Biochemist: A phenylalanine on one of the target's strands lies against both a strand and two helices of our 71-residue minibinder. The target is a PhiE125 gp8 family phage protein from Alphaproteobacteria.

Target sequence: MKAELSELTQFEASPAEYPPVEGVTGDLLATCWQRIEHFIARRFGSRAVVWTLTSEGGEWRPPLGPIIAVTEAFRWCDGDWQPYTITRGPFGLLLPPGHVQIDASVGTVSLQLPSSVESAVQRLAAYLESESAVPAGARSYRANVGQLSESISADPAHMAKAIHNSGAADLLRKYRRA

Starting binder: HHGFGYYTMPFDEKKDKPKLERLKSLFRKYNPEAFAAMTDKEIIENNARIVLKVARASGRSMHEVADEVQR

This is the structural model for those sequences.
Amino acid sequence: MKAELSELTQFEASPAEYPPVEGVTGDLLATCWQRIEHFIARRFGSRAVVWTLTSEGGEWRPPLGPIIAVTEAFRWCDGDWQPYTITRGPFGLLLPPGHVQIDASVGTVSLQLPSSVESAVQRLAAYLESESAVPAGARSYRANVGQLSESISADPAHMAKAIHNSGAADLLRKYRRA
Amino acid sequence: HHGFGYYTMPFDEKKDKPKLERLKSLFRKYNPEAFAAMTDKEIIENNARIVLKVARASGRSMHEVADEVQR
């Protein structure tokens, strides 16, 4: 039975370092990964995620994966969060009815990227540099880059546009909502 | 009556050093033994879990703690 959530809050950490990609460094690398992570459900580098949710129970596929481990899970009982052991099903986590909080680690510990993902980062980086009014090697263009970064992070449709226009979207399709 | 919220706390080592130091200060205050056992890299990649622990110990929401870190 698939769980239907009435509430979901996701707090996601970043990895300590984004995976390196040949030819893409510094702030541009971080920007590309941040946009790609808004576009896909797969994480390449481990990080903690805390989900707080409400449902009538059932099996729930987390919006991010793969799940390395559930460090701790809690149920809201008697006015407080009580630890409990969450169970996995074949397609996700088995949720009890009510309020649940899940402290998990997601992603992979491997440093190797699929070549399609590496190419996607490279295409997005090249696209973003071609749209800049400042030469690619000049990081003192903060006003333009800062304005672009703020606009992109605040507007999901705009973030997806660059990924599509760069050609990166086709390379990332298999990692969206699998 | 439905709510879906997605929150991240990215840390660029060079740009976000003040945010990291604020998170470390809160973590040390409320969980000094756990803080002493962790490197900066571990704190960054576990920052969601650390925010949860601080929220529980301080009686604040995770959003309030995250907002203080990012201020």

Structural biologist: That is target F11, beside the binder's first strand, which pairs with the target backbone from L8 to E12. Every structure and outcome here is computed, so statements about binding are predictions, not measurements. Each trial alters the template, our best design so far.

Biochemist: Would you expect binder substitutions K15→E + L52→I to destabilise the complex?

Structural biologist: Yes, severely, with no reliable pose predicted. K15, in helix 1, has no lasting target contact, while L52, in helix 3, rests on target V50 and Q101. Isoleucine branches nearer the backbone and may fit poorly, but the charge reversal could also be responsible.

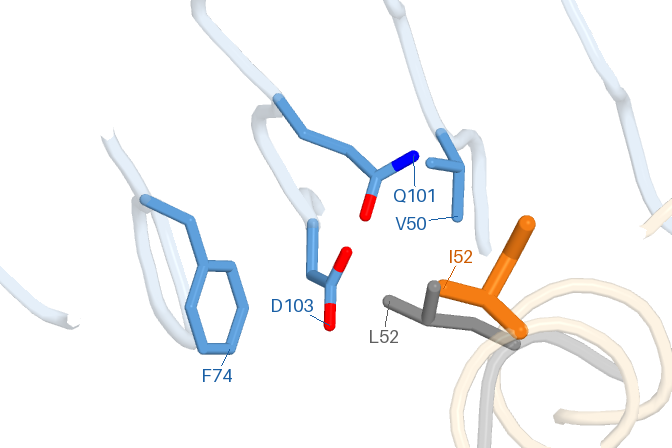
L52→I near target V50, F74, Q101 and D103, with the old side chain gray, the new one orange and target residues blue. Only one of the repeated predictions is pictured each time, with dashes for its possible hydrogen bonds; only those that persist from model to model count as bonds in the text.

Biochemist: With I44→Y, would the binder hold on more firmly?

Structural biologist: No, far less firmly, the prediction says. Both side chains touch target A16 from helix 3, but binder K41 loses its contact with A16 and its salt bridge to target E17. Binder G3 also loses its backbone hydrogen bond to target L8. The bulky ring may disturb how the binder sits.

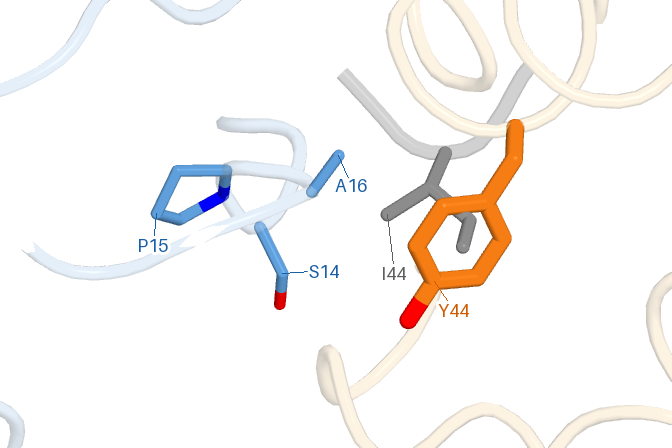
I44→Y beside target S14, P15 and A16.

Biochemist: Claim: F4→A + L52→I + R56→Q makes a better binder than the template. Agree or disagree?

Structural biologist: Disagree; predicted binding is much worse, and the pose is uncertain. In the template, strand residue F4 covers target L5 and L8, while R56 in helix 3 lies against target F74 and W81 and hydrogen-bonds to Q101. Shortening both probably sacrifices packing, though L52→I could contribute too.

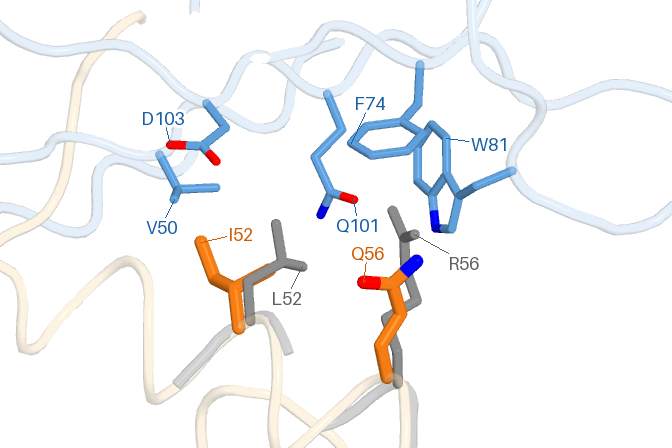
L52→I and R56→Q laid onto the template's pose, near target V50, F74, W81 and Q101.

Biochemist: Explain briefly how H1→K + M62→K changes binding.

Structural biologist: It sharply erodes predicted binding, leaving no trustworthy pose. Terminal H1 only grazes target S6, whereas M62 in helix 4 nestles against target F11 and V50. I suspect the cost of placing a charge on that hydrophobic patch, but neither substitution appears alone.

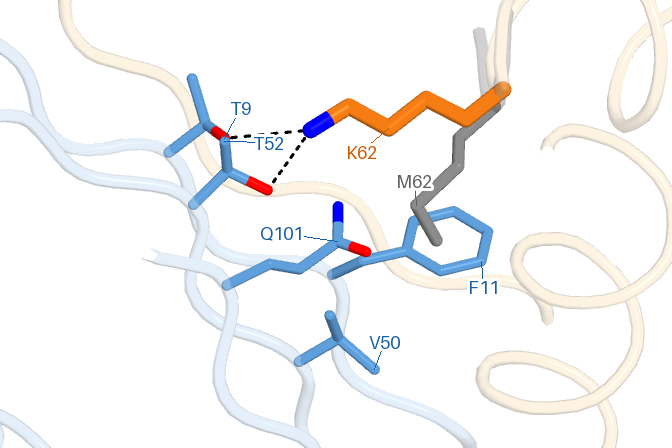
M62→K near target F11 and V50.

Biochemist: How does H63→E alter the interaction?

Structural biologist: The modelled interaction is greatly diminished, with no dependable placement of the binder. H63, also in helix 4, leans on target F11. A histidine ring can pack against phenylalanine, while a carboxylate prefers water and is plausibly a poor neighbour.

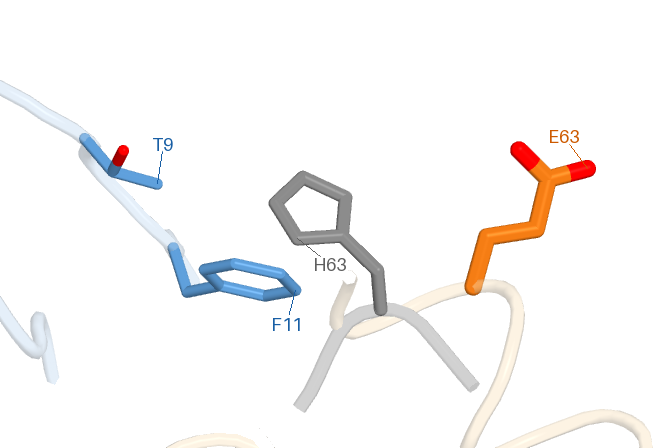
H63→E laid onto the template's pose, beside target T9 and F11.

Biochemist: Should F4→L + I44→R destabilise the complex?

Structural biologist: Yes, it is likely much less stable. Leucine keeps target L8 but loses L5. Arginine gives up target A16 and merely brushes A13 and S14. Binder Y6 also loses target L8. Hydrophobic packing thins in both regions, so I cannot apportion the blame.

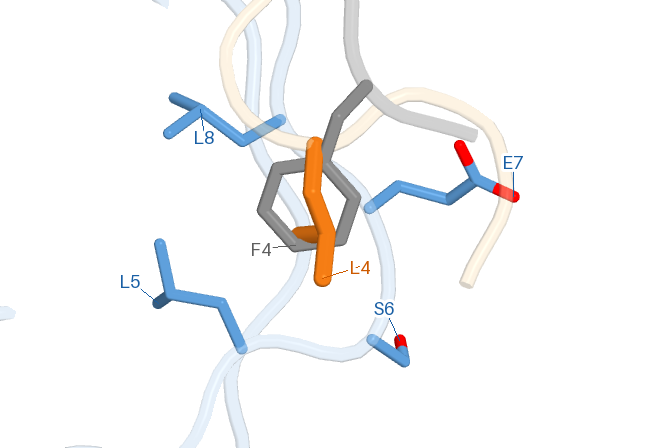
F4→L beside target L5, S6, E7 and L8.

Biochemist: Would R49→A give a firmer hold?

Structural biologist: No, a far weaker one is predicted. From helix 3, R49 forms a salt bridge with target D103, hydrogen-bonds to T71, S105 and the A104 backbone, and packs against target A48. Alanine scarcely reaches this surface, and binder R56 loses its hydrogen bond to target Q101 too. Arginine's length and charged, hydrogen-donating tip appear well matched to the site.

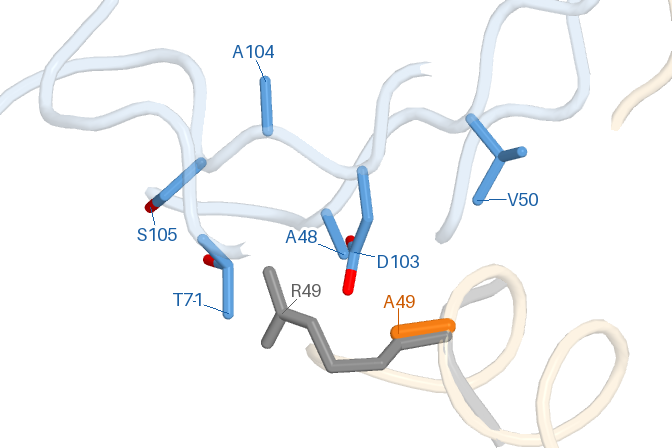
R49→A near target A48, T71, D103, A104 and S105.

Biochemist: Claim: M9→Q improves on the template. Do you agree?

Structural biologist: I disagree; it is expected to bind much worse. M9, just past the binder's strand, shares a backbone hydrogen bond with target E12. Glutamine loses that and only skims target S14, Y18 and Q34. The binder shifts, and despite new contacts elsewhere, its G3, F4 and G5 lose their hold on target L8. Methionine's nonpolar side chain may help keep the strand positioned.

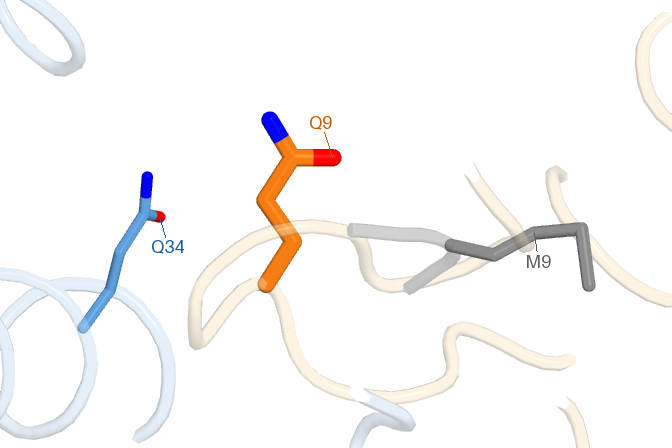
M9→Q near target Q34, with the old binder laid onto the new pose.

Biochemist: What does D12→N + N31→A do to binding?

Structural biologist: It boosts predicted binding, and this variant becomes the template. Binder loop residue D12 sits close to target D27, another negative charge. Asparagine has a similar shape, is neutral and hardly touches D27, so relieved repulsion is a reasonable inference. Loop position 31 makes no stable target contact either way, though an indirect contribution remains possible.

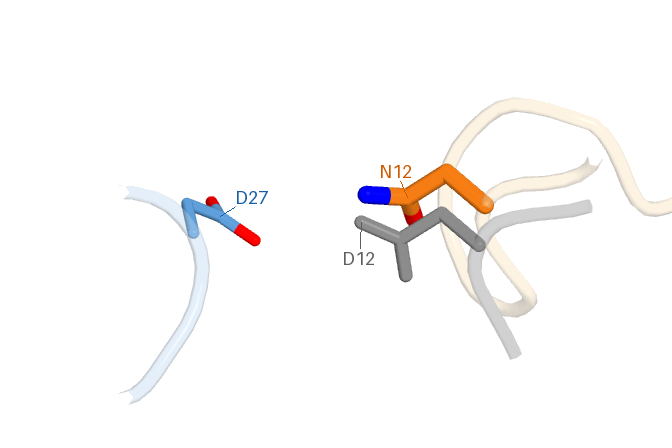
D12→N beside target D27.

Biochemist: State how K41→I + L52→V + M62→I affects the interaction.

Structural biologist: It is heavily diminished in the prediction, and no convincing pose emerges. Isoleucine cannot reproduce K41's salt bridge to target E17. Shorter reach at binder positions 52 and 62 may also loosen the packing around target V50 and F11. Any of these could matter.

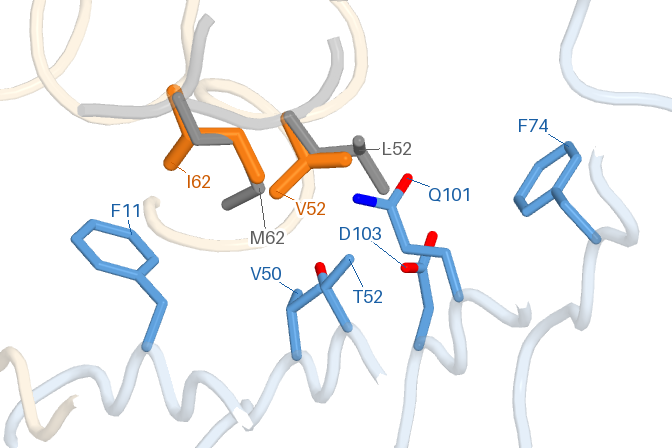
L52→V and M62→I near target F11, V50, F74 and Q101.

Biochemist: Do you expect Y6→F + E45→A + N47→A to destabilise the complex?

Structural biologist: No, it is likely stabilised, and all three substitutions enter the template. Phenylalanine keeps the strand's packing on target L8 and Q10 without the hydroxyl. In helix 3, A45 gives up target P15 but retains A16 and the backbone hydrogen bond to target A48, while A47 just grazes target A13. Binder M9 and I44 gain contacts with target S14, and binder A48 meets target A48, although binder Y7 loses target T9. Smaller, helix-favoring residues may let the surfaces settle closer, but no single substitution can take the credit.

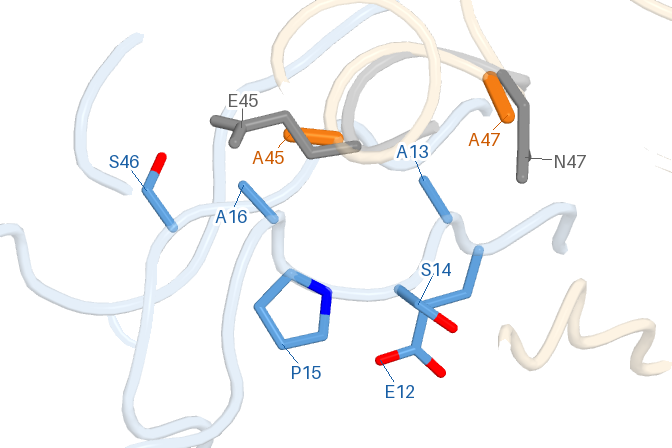
E45→A and N47→A near target A13, S14, P15 and A16.

Biochemist: Would the binder grip more firmly with its M9→Q + F11→Y + A48→K?

Structural biologist: No, much less firmly by prediction, with no credible pose. In the template, binder loop residues M9 and F11 hydrogen-bond through their backbones to target S14. Binder A48 is tucked against target F11, E12, A48 and V49, where lysine probably lacks room. However, M9→Q was already damaging alone, so crowding is only one candidate.

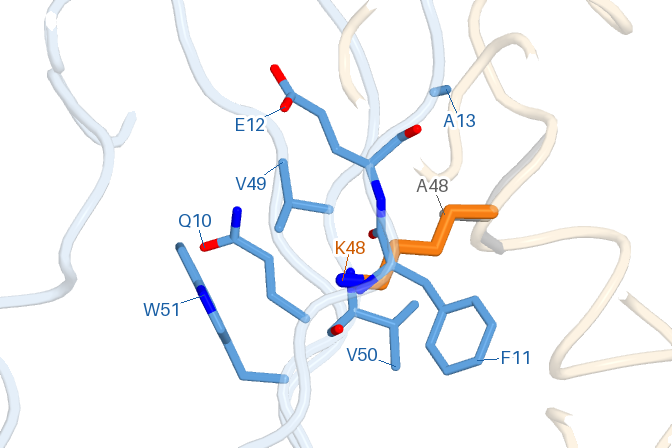
A48→K laid onto the template's pose, near target F11, E12 and V49.

Biochemist: Claim: F6→L + P10→E binds better than the template. Your view?

Structural biologist: I disagree; the two are predicted to be about equal, so the template stays. Leucine keeps target Q10 but loses L8. Loop residue P10 makes only glancing contacts, whereas glutamate packs against target Q34 and hydrogen-bonds to H38. Binder L52 also loses target Q101. Gains and losses may cancel.

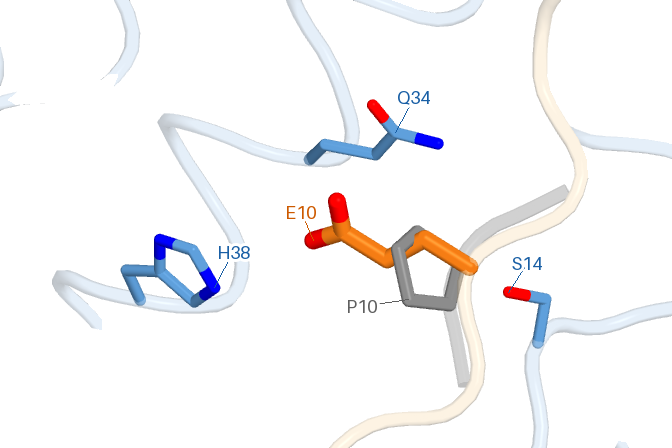
P10→E near target S14, Q34 and H38.

Biochemist: Briefly, how does K29→E change binding?

Structural biologist: It leaves predicted binding essentially as it is, and the template is unchanged. Neither side chain at this helix 1 position maintains contact with the target, which probably explains why reversing the charge is tolerated.

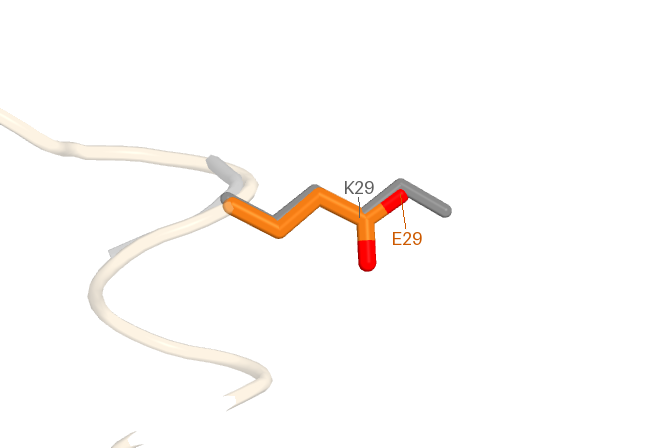
K29→E, with no target residue close enough to be drawn.

Biochemist: And how does E13→K alter the interaction?

Structural biologist: The modelled interaction is enhanced, and K13 joins the template. The binder's loop glutamate has no persistent target contact, but lysine lies along target D27, A30 and T31 and hydrogen-bonds to T31. Its neighbours rearrange: binder N12 hydrogen-bonds to target S14 and the P15 backbone, and binder P10 packs against target Q34, while binder M9, F11 and I44 lose contacts with S14. A positive charge plausibly suits the surroundings of D27, although no salt bridge appears.

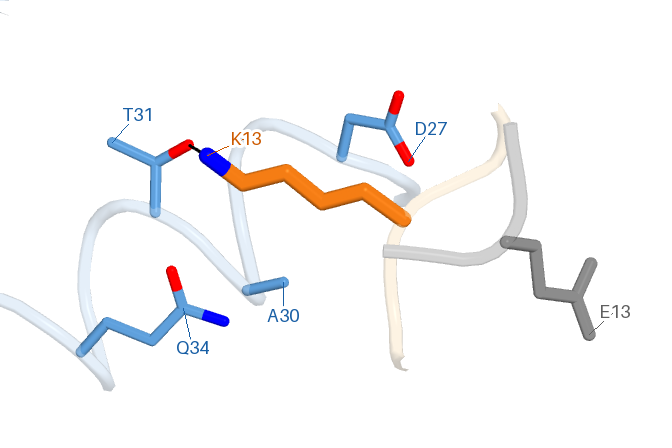
E13→K beside target D27, A30, T31 and Q34.

Biochemist: Would R49→P + A66→P be expected to destabilise the complex?

Structural biologist: Yes, drastically, and no reliable pose is predicted. Proline cannot supply R49's polar network around target D103, and A66 normally touches target F11 from helix 4. Proline also lacks the backbone amide hydrogen that a helix needs, so either substitution could distort the binder.

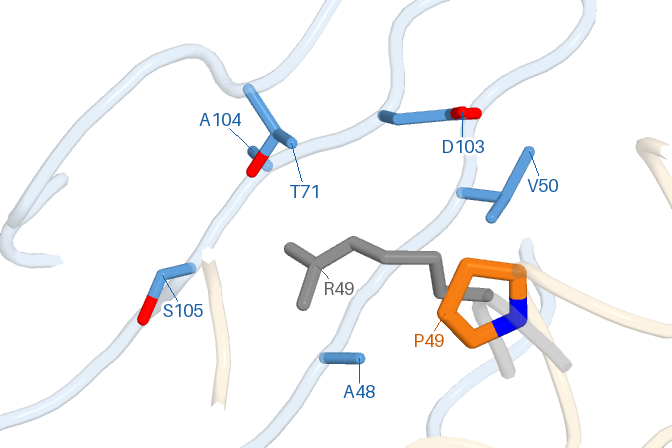
R49→P near target A48, T71, D103, A104 and S105.

Biochemist: Which design comes out best overall?

Structural biologist: The one carrying Y6→F + D12→N + E13→K + N31→A + E45→A + N47→A. It is predicted to bind far better than the starting design, with a confidently modelled interface.

Final binder: HHGFGFYTMPFNKKKDKPKLERLKSLFRKYAPEAFAAMTDKEIIANAARIVLKVARASGRSMHEVADEVQR

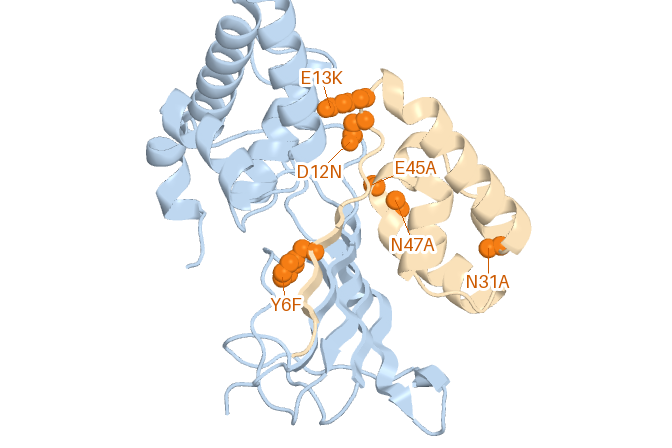
The final complex, with the target pale blue, the binder pale orange and side chains that differ from the start as orange spheres.

Biochemist: So what does this target want from a binder?

Structural biologist: The predictions favor backbone pairing with target L8, Q10 and E12, supported by binder F4 and M9. They favor uncharged packing around target F11 and V50, supplied by binder Y7, A48, L52, M62, H63 and A66. Long, positive side chains suit binder position 49 at target D103, position 41 at E17, and position 56 at F74, W81 and Q101. Of these three, only R49 is changed alone.

Near target D27, the models prefer a neutral residue at binder position 12 and lysine at 13. In helix 3, they favor keeping I44 and having alanines at 45 and 47, though those arrive together with F6. They argue against acidic residues facing target D27, charges against target F11, bulkier residues at binder position 44, glutamine at 9 and prolines in the contacting helices.